# Tuning a minibinder against archaeal ribonuclease P

The target is a protein from archaeal ribonuclease P, the enzyme that trims precursor tRNAs. The starting design is a helical minibinder of 72 residues. All structures and binding effects here are computed, with none measured in the lab.

Target sequence: MPRSRSKKNRRKQRAHAHSAHLSSLLLDSSMPMAVRHNAARHLRKVSMRHRISLISSINHAICRNCQSALIPGKSSRVRIRSGIRCTTCLNCGHVRRFGSQSKSGGGYDF

Starting binder: MDEEDEMMIQPFKKVKEMIKQFVKKGKTKLAVKLLDYYPEFKLEEIDEEENEDEFEEKVNEIIKKFKEDAKQ

Here is the predicted structure of the unmutated complex.
């Protein structure tokens, strides 16, 4: 039986609300890192399952290898080398590189 | 304000408030466990079969259950 269009829209809307909720926890500096790591892991699962595009600052705060939260100075290390921002996940060692000029929109905050 | 957007957001606001209270009380493991419960709510099944009122009720039921467990 085909699913109604309104129910499909509600599932997607609920997934967007869930992703916004997880994003707010991931970015909340008052939360313990255990909560922020868990939020990052679930946020990646929700985004992939429902094909939700995350904004660059959120995408760049989730490790592509182990899905840990990437918080500079706490769970990640950021270095600038020749104008390239290199973010190292302290949980698994994965390094992600962002261009200083054309792609620096993914580098963020402290 | 879009009423549908508010209905989708309100249950997550309740969950976030409970997480904040657990963290404030030093119960970080319970806060993490509540985050894990979202997949176990099976909210995707609710989207297929039920209205939004049933979604909010199920979220409230889980919050109540967590509050009871937290008192032990």
């Amino acid at each position: 039986m085909p699913r109604s269009r309104s129910k499909k829209n509600r599932r997607k809307q609920r997934a967007h609300a869930h992703s916004a909720h997880l994003s707010s926890l991931l970015l909340d500096s008052s939360m313990p890192m255990a909560v922020r790591h868990n939020a990052a892991r679930h946020l990646r699962k929700v985004s992939m399952r429902h094909r939700i595009s995350l904004i660059s600052s959120i995408n760049h705060a989730i490790c592509r290898n182990c899905q840990s939260a990437l918080i500079p100075g706490k769970s990640s290390r950021v270095r600038i080398r020749s104008g390239i921002r290199c973010t190292t996940c302290l949980n698994c060692g994965h390094v992600r590189r962002f261009g200083s000029q054309s792609k620096s929109g993914g580098g963020y905050d402290f | 304000m879009d009423e549908e957007d508010e209905m989708m957001i309100q249950p997550f606001k309740k969950v976030k408030e409970m997480i904040k209270q657990f963290v404030k009380k030093g119960k970080t493991k319970l806060a993490v466990k509540l985050l894990d419960y979202y997949p176990e709510f099976k909210l995707e099944e609710i989207d297929e079969e039920e209205n939004e009122d049933e979604f909010e009720e199920k979220v409230n039921e889980i919050i109540k259950k967590f509050k009871e467990d937290a008192k032990q």

The binder lies across the target's helices. Its Ile19 and Leu35 rest on target Leu25, while its Asp36 hydrogen-bonds to target Asn38 and His42. Further along, acidic binder residues pair with the target's Arg10, Arg14 and Arg49. Substitutions always refer to the binder.

## 1. F12R+T28A+F55A

Would these substitutions be expected to make binding worse or better?

Result: Neither. The pose shifts, and Arg12 sits near the like-charged target Arg14, whereas Phe12 lay against Ala17, His18 and His21. Ala28 still touches target Pro32, but Ala55 loses Phe55's contact with Arg14. These contacts do not explain the tie.

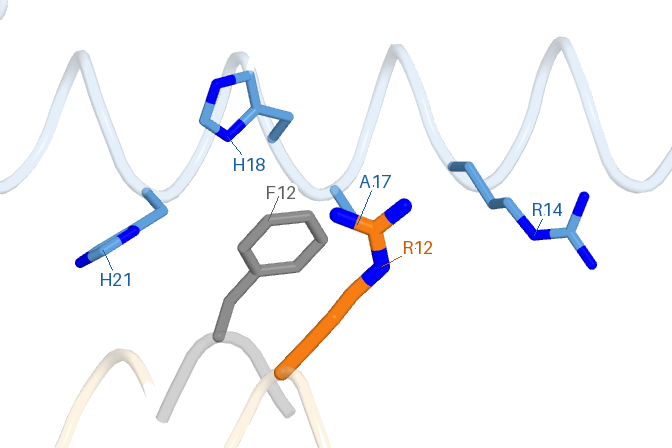
F12R with target Arg14, Ala17, His18 and His21; the old side chain is gray, the new one orange and the target's residues blue. Only one of the repeated predictions is pictured each time, with dashes for its possible hydrogen bonds; some don't hold up in repeat predictions, and the text doesn't count them.

## 2. D36L+F55P

How should this variant rank against the best design so far in predicted binding?

Result: Far below it, with no reliable pose. Leucine cannot make Asp36's hydrogen bonds to target Asn38 and His42, and proline may disrupt the binder's fourth helix. Either could be responsible.

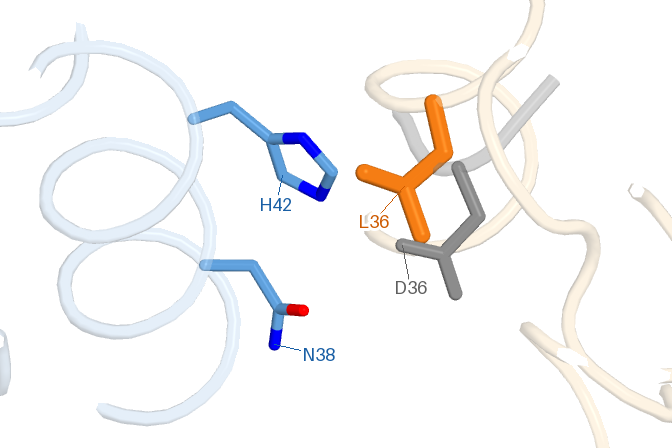
D36L with target Asn38 and His42.

## 3. F12R+P39D+E45F

Do these substitutions make a better binder in the model?

Result: Yes, and this becomes the best design so far. Pro39 only leaned on target His42, while Asp39 also hydrogen-bonds to His18. Phe45 lies against target Arg14, where Glu45 had no steady partner. In the shifted pose, Arg12 rests on target His21, and binder Phe55 leaves Arg14.

An acid among histidines and a ring against arginine both make chemical sense, but the credit cannot be divided.

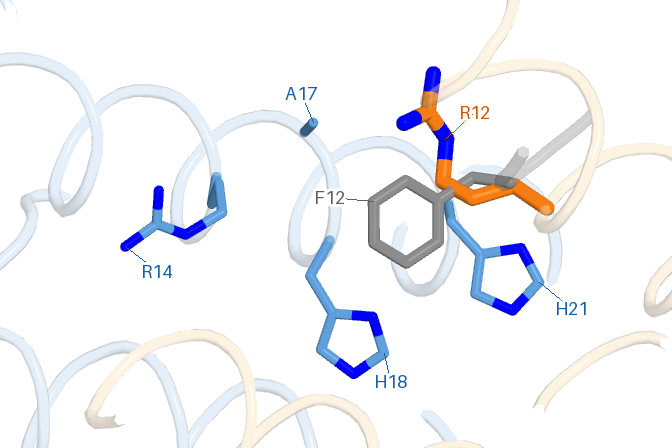
F12R with target Arg14, Ala17, His18 and His21.

## 4. D47E

Is this variant predicted to bind more strongly?

Result: No, it appears comparable and is not kept. The longer Glu47 preserves Asp47's salt bridge with target Arg49 and also touches His50. Either acid seems to serve here.

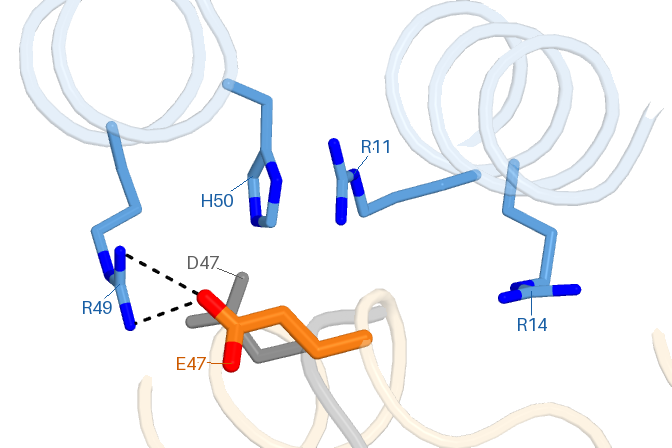
D47E with target Arg11, Arg14, Arg49 and His50.

## 5. D36T+D39E

Is this variant predicted to be the better binder?

Result: No, it is predicted worse. Glu39 retains the hydrogen bond to target His18 and reaches Leu22. Thr36 still bonds to target Asn38, but gives up Asp36's bond to His42 and its salt bridge with Arg41. The missing charge is a plausible cause, though it is not tested alone.

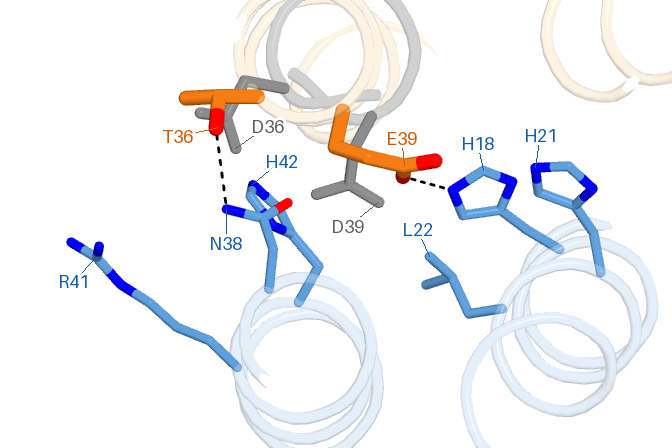
D36T+D39E with target His18, Leu22, Asn38, Arg41 and His42.

## 6. I19Q+L35F+D47E

Would these substitutions be expected to weaken or strengthen binding?

Result: Weaken it greatly, and the model finds no convincing placement. D47E was harmless alone, which points toward the others. Gln19 brings a polar group to target Leu25, and Phe35 may be too bulky for Leu35's place among Leu25, Asn38 and Ala39.

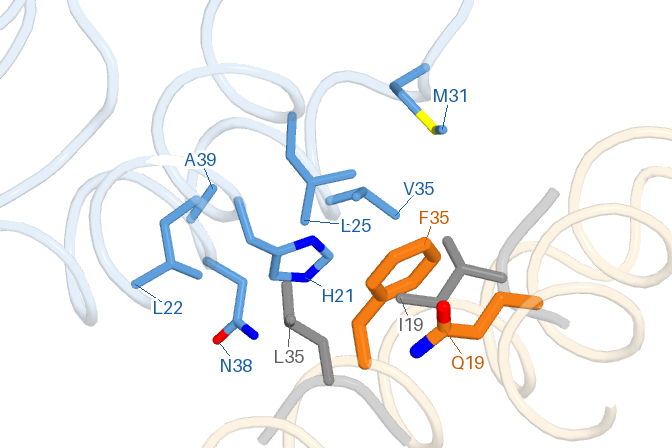
I19Q+L35F with target Leu25, Met31, Asn38 and Ala39.

## 7. K16N+L35F

Where should this variant rank in predicted binding?

Result: Far below the best design so far, again without a dependable pose. Asn16 is shorter than the lysine that reached target Ser24 and Leu25. Still, L35F is common to this variant and the previous one, making crowding at position 35 the likelier explanation.

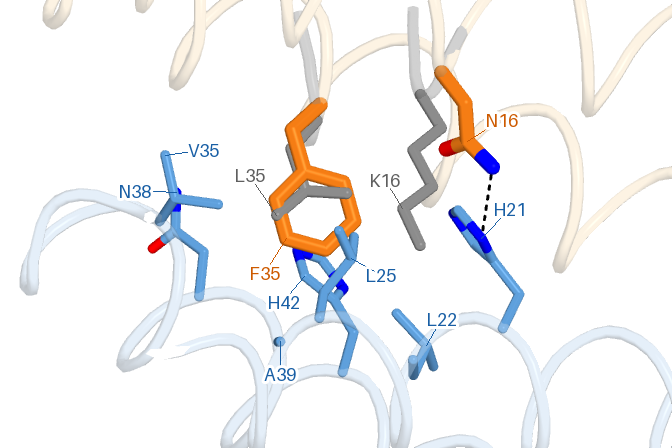
K16N+L35F with target His21, Leu25, Asn38 and Ala39.

## 8. K20A+D36P+E50Q

Does the model see a better binder here?

Result: No, a far worse one, whose placement is uncertain. Pro36 removes the acid facing target Asn38, Arg41 and His42, and may kink the binder's third helix. Lys20's contact with target Met31 could matter too, whereas Glu50 only grazed Arg14.

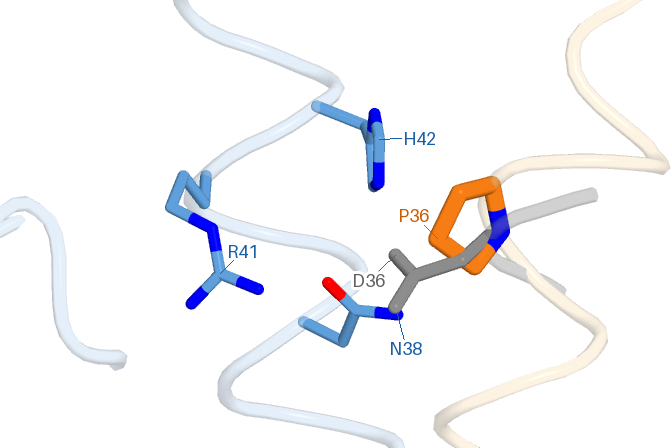
D36P with target Asn38, Arg41 and His42.

## 9. D36A+E44N

Is this variant predicted to bind more strongly?

Result: No, it appears to bind more weakly and has no trustworthy pose. Binder Glu44 merely brushed target Arg49, so suspicion falls on Asp36. Alanine suits a helix, suggesting that the polar contacts at position 36 matter in their own right.

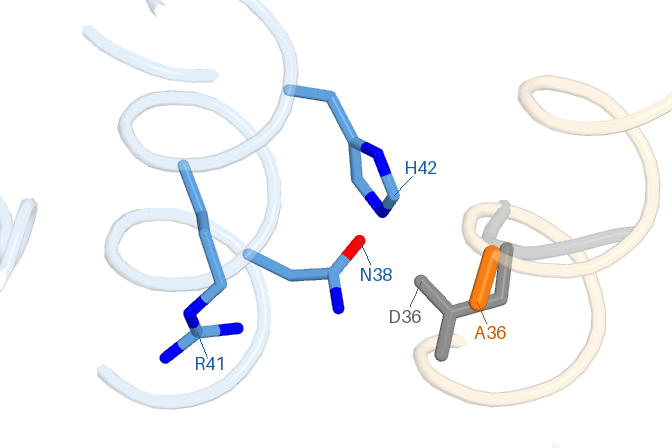
D36A with target Asn38, Arg41 and His42.

## 10. T28M

Is this variant predicted to be the better binder?

Result: No, it is predicted worse. Met28 keeps Thr28's contact with target Pro32 and adds Ala34, while binder Ile19 gains Val35. Touching more of the target does not help, and the contacts leave the decline unexplained.

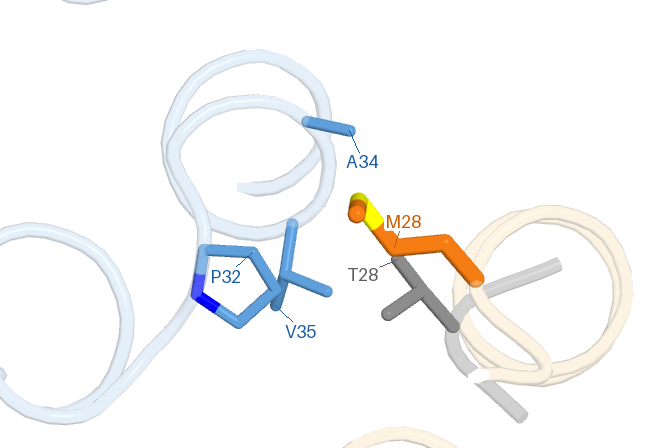
T28M with target Pro32, Ala34 and Val35.

## 11. D39R+E40Y+F45D

Would these substitutions make predicted binding worse or better?

Result: Worse. Arg39 bonds to target His42 but loses His18, and brings positive charge beside Lys45. Tyr40 forfeits Glu40's salt bridge with that lysine. As the pose shifts, Asp45 trades Phe45's contact with target Arg14 for salt bridges with Arg11 and Arg49, which apparently do not offset the losses.

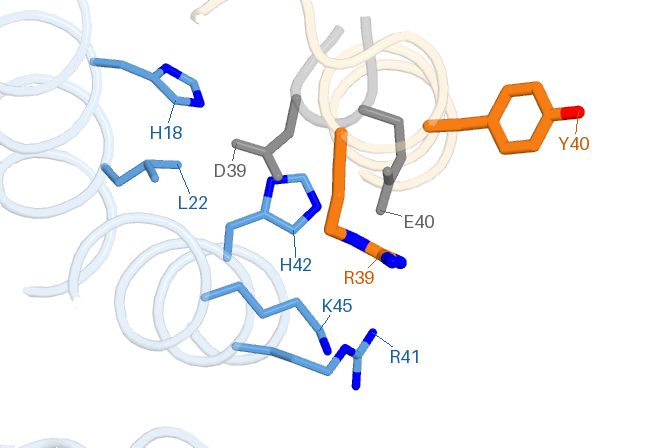
D39R+E40Y with target His18, Arg41, His42 and Lys45.

## 12. R12L+D36L+I46F

How should this variant rank in modelled binding?

Result: Far below the best design so far, with no credible pose. Leu12 replaces the arginine on target His21, and the acid at position 36 is gone again. Phe46 may also overfill Ile46's place among target Arg11, Arg14, Ala15 and His50. The effects cannot be separated.

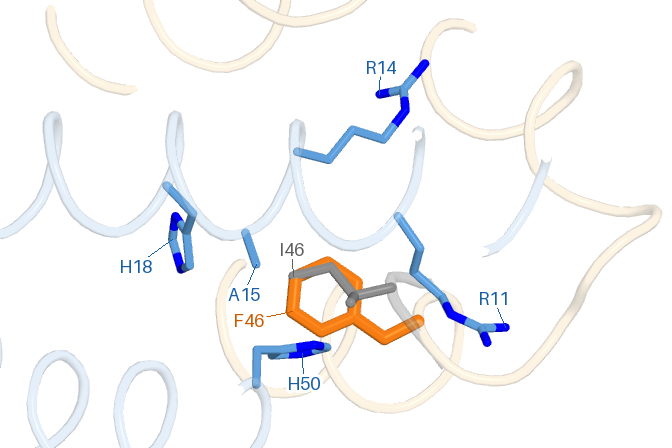
I46F with target Arg11, Arg14, Ala15 and His50.

## 13. E44W

Does this substitution make a better binder in the model?

Result: No, a worse one. Glu44 had only a glancing contact with target Arg49, and Trp44 finds no steady partner. Losing a negative charge near this basic surface may be the cost.

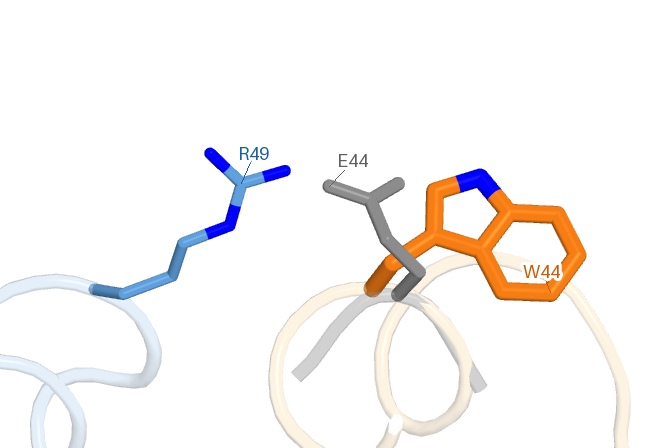
E44W with target Arg49.

## 14. L43M

Is this variant predicted to bind more strongly?

Result: Yes, it appears to bind much more strongly and becomes the best design so far. Leu43 lay against target Lys45 and Val46, and Met43 extends that contact to Arg49. Binder Asp39 also takes over from Glu40 in the salt bridge with Lys45.

Methionine's long, flexible side chain probably fits better along the hydrocarbon stems of lysine and arginine. As the only substitution, it earns the credit.

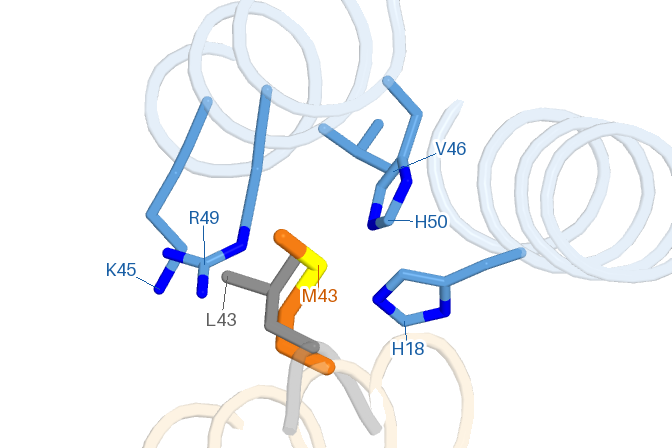
L43M with target Lys45, Val46 and Arg49.

## 15. K16T+I19L

Is this variant predicted to be the better binder?

Result: Yes, and it is carried forward as the best design so far. Thr16 hydrogen-bonds to target His21, where Lys16 bonded to Ser24. Leu19 rests on target Leu25, whereas Ile19 most recently touched Met31, and binder Leu35 regains contact with Ala39. Snugger hydrophobic packing and less positive charge could each contribute.

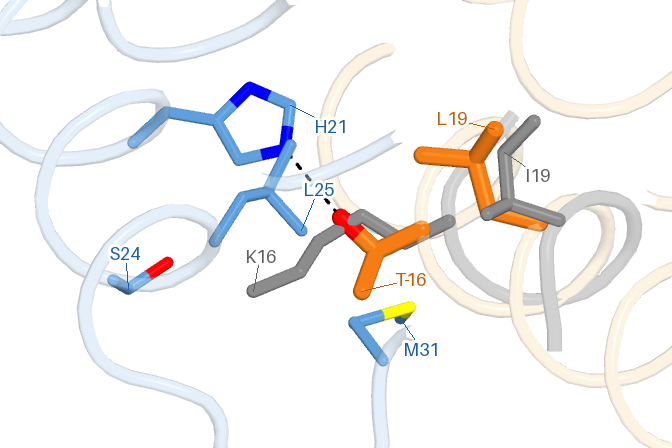
K16T+I19L with target His21, Ser24, Leu25 and Met31.

## 16. D47E+F55A

Would these substitutions be expected to hurt or help binding?

Result: Hurt it. Glu47 holds the salt bridge with target Arg49 but only touches His50, to which Asp47 now hydrogen-bonds. Neither Phe55 nor Ala55 has a steady target contact. Elsewhere, binder Leu35 loses target Ala39.

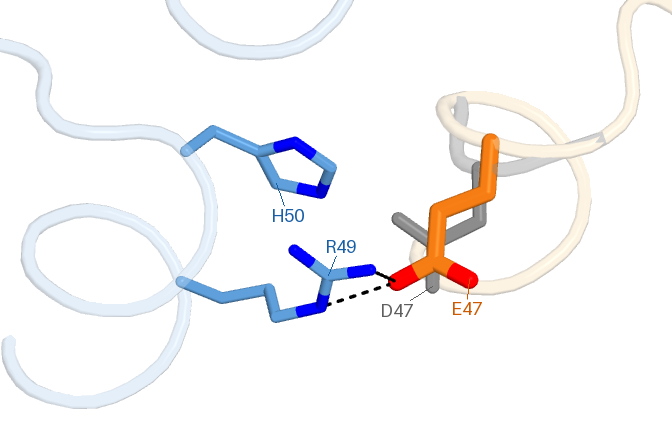
D47E with target Arg49 and His50.

## 17. F55A

How should this variant rank in predicted binding?

Result: Far below the best design so far. Position 55 has no steady target contact before or after, yet binder Glu49 loses its salt bridge with target Arg11, and Leu35 again loses Ala39.

Phe55 may support the binder's own fold. Any such role depends on context, since F55A was tolerated in variant 1 and the decline was smaller alongside D47E.

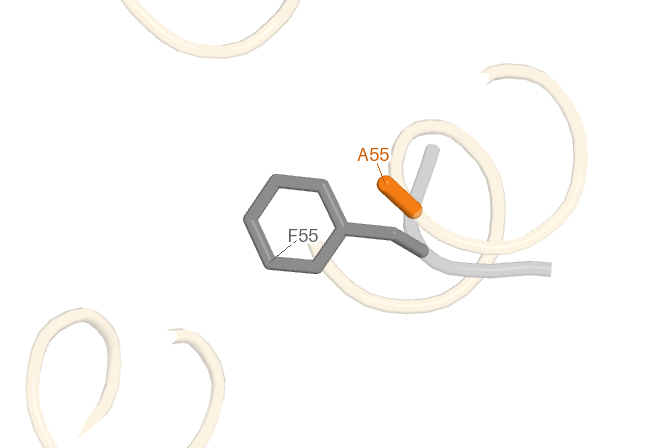
F55A, with no target residue close enough to be drawn.

## 18. V32A+K64D

Do these substitutions make a better binder in the model?

Result: No, a worse one. Val32 sat against target Ala34, Val35 and Asn38. Ala32 keeps Ala34 and makes a backbone hydrogen bond to Asn38, but loses Val35. Position 64 has no steady target contact, so thinner packing is the more visible explanation, though an indirect effect of K64D remains possible.

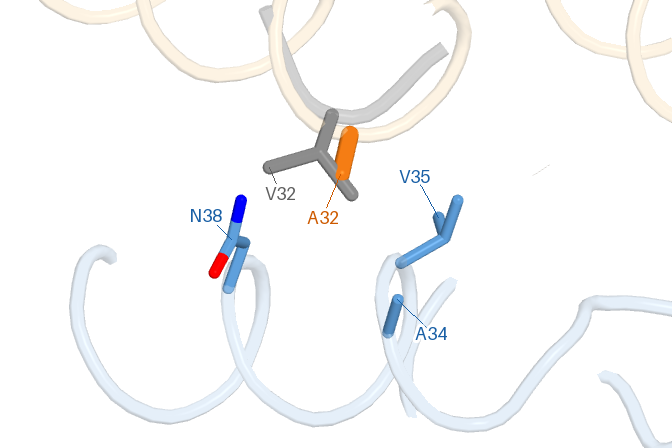
V32A with target Ala34, Val35 and Asn38.

## The final design

The overall best is variant 15, which carries F12R+K16T+I19L+P39D+L43M+E45F. It is predicted to bind far better than the starting design, with a confidently modelled interface.

Final binder: MDEEDEMMIQPRKKVTEMLKQFVKKGKTKLAVKLLDYYDEFKMEFIDEEENEDEFEEKVNEIIKKFKEDAKQ

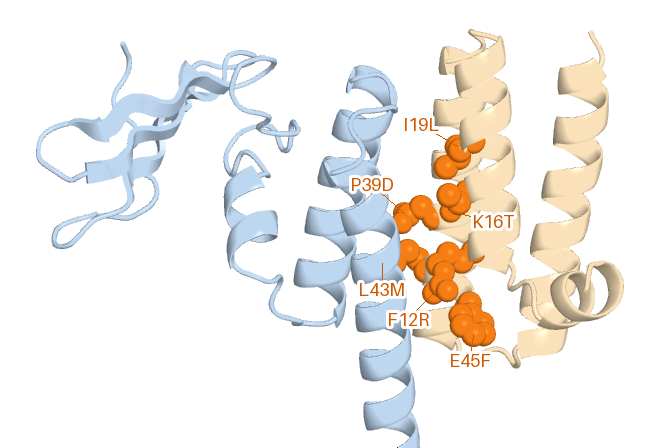
The whole final complex, with the target pale blue, the binder pale orange and side chains that differ from the start as orange spheres.

## What this target wants

The predictions favor medium-sized aliphatic side chains on the target's hydrophobic patch: binder Leu19 and Leu35 on target Leu25, and Val32 on Ala34 and Val35. Beside it, binder Thr16 and Arg12 meet target His21.

Along the basic, histidine-rich face, they favor well-placed acids. Binder Asp36 engages target Asn38, Arg41 and His42, Asp39 engages His18, His42 and Lys45, and Asp47 engages Arg49 and His50. Nonpolar side chains fill in between them, with Phe45 and Ile46 against target Arg14. The clearest single gain is a flexible methionine at position 43, spanning target Lys45, Val46 and Arg49.

The predictions argue against extra bulk at binder position 28, tryptophan at 44 and trimming Phe55, even though it ends up off the interface. Evidence from combined substitutions also discourages removing Asp36, shrinking Val32, reversing the charge at 39, and placing phenylalanine at 35 or 46.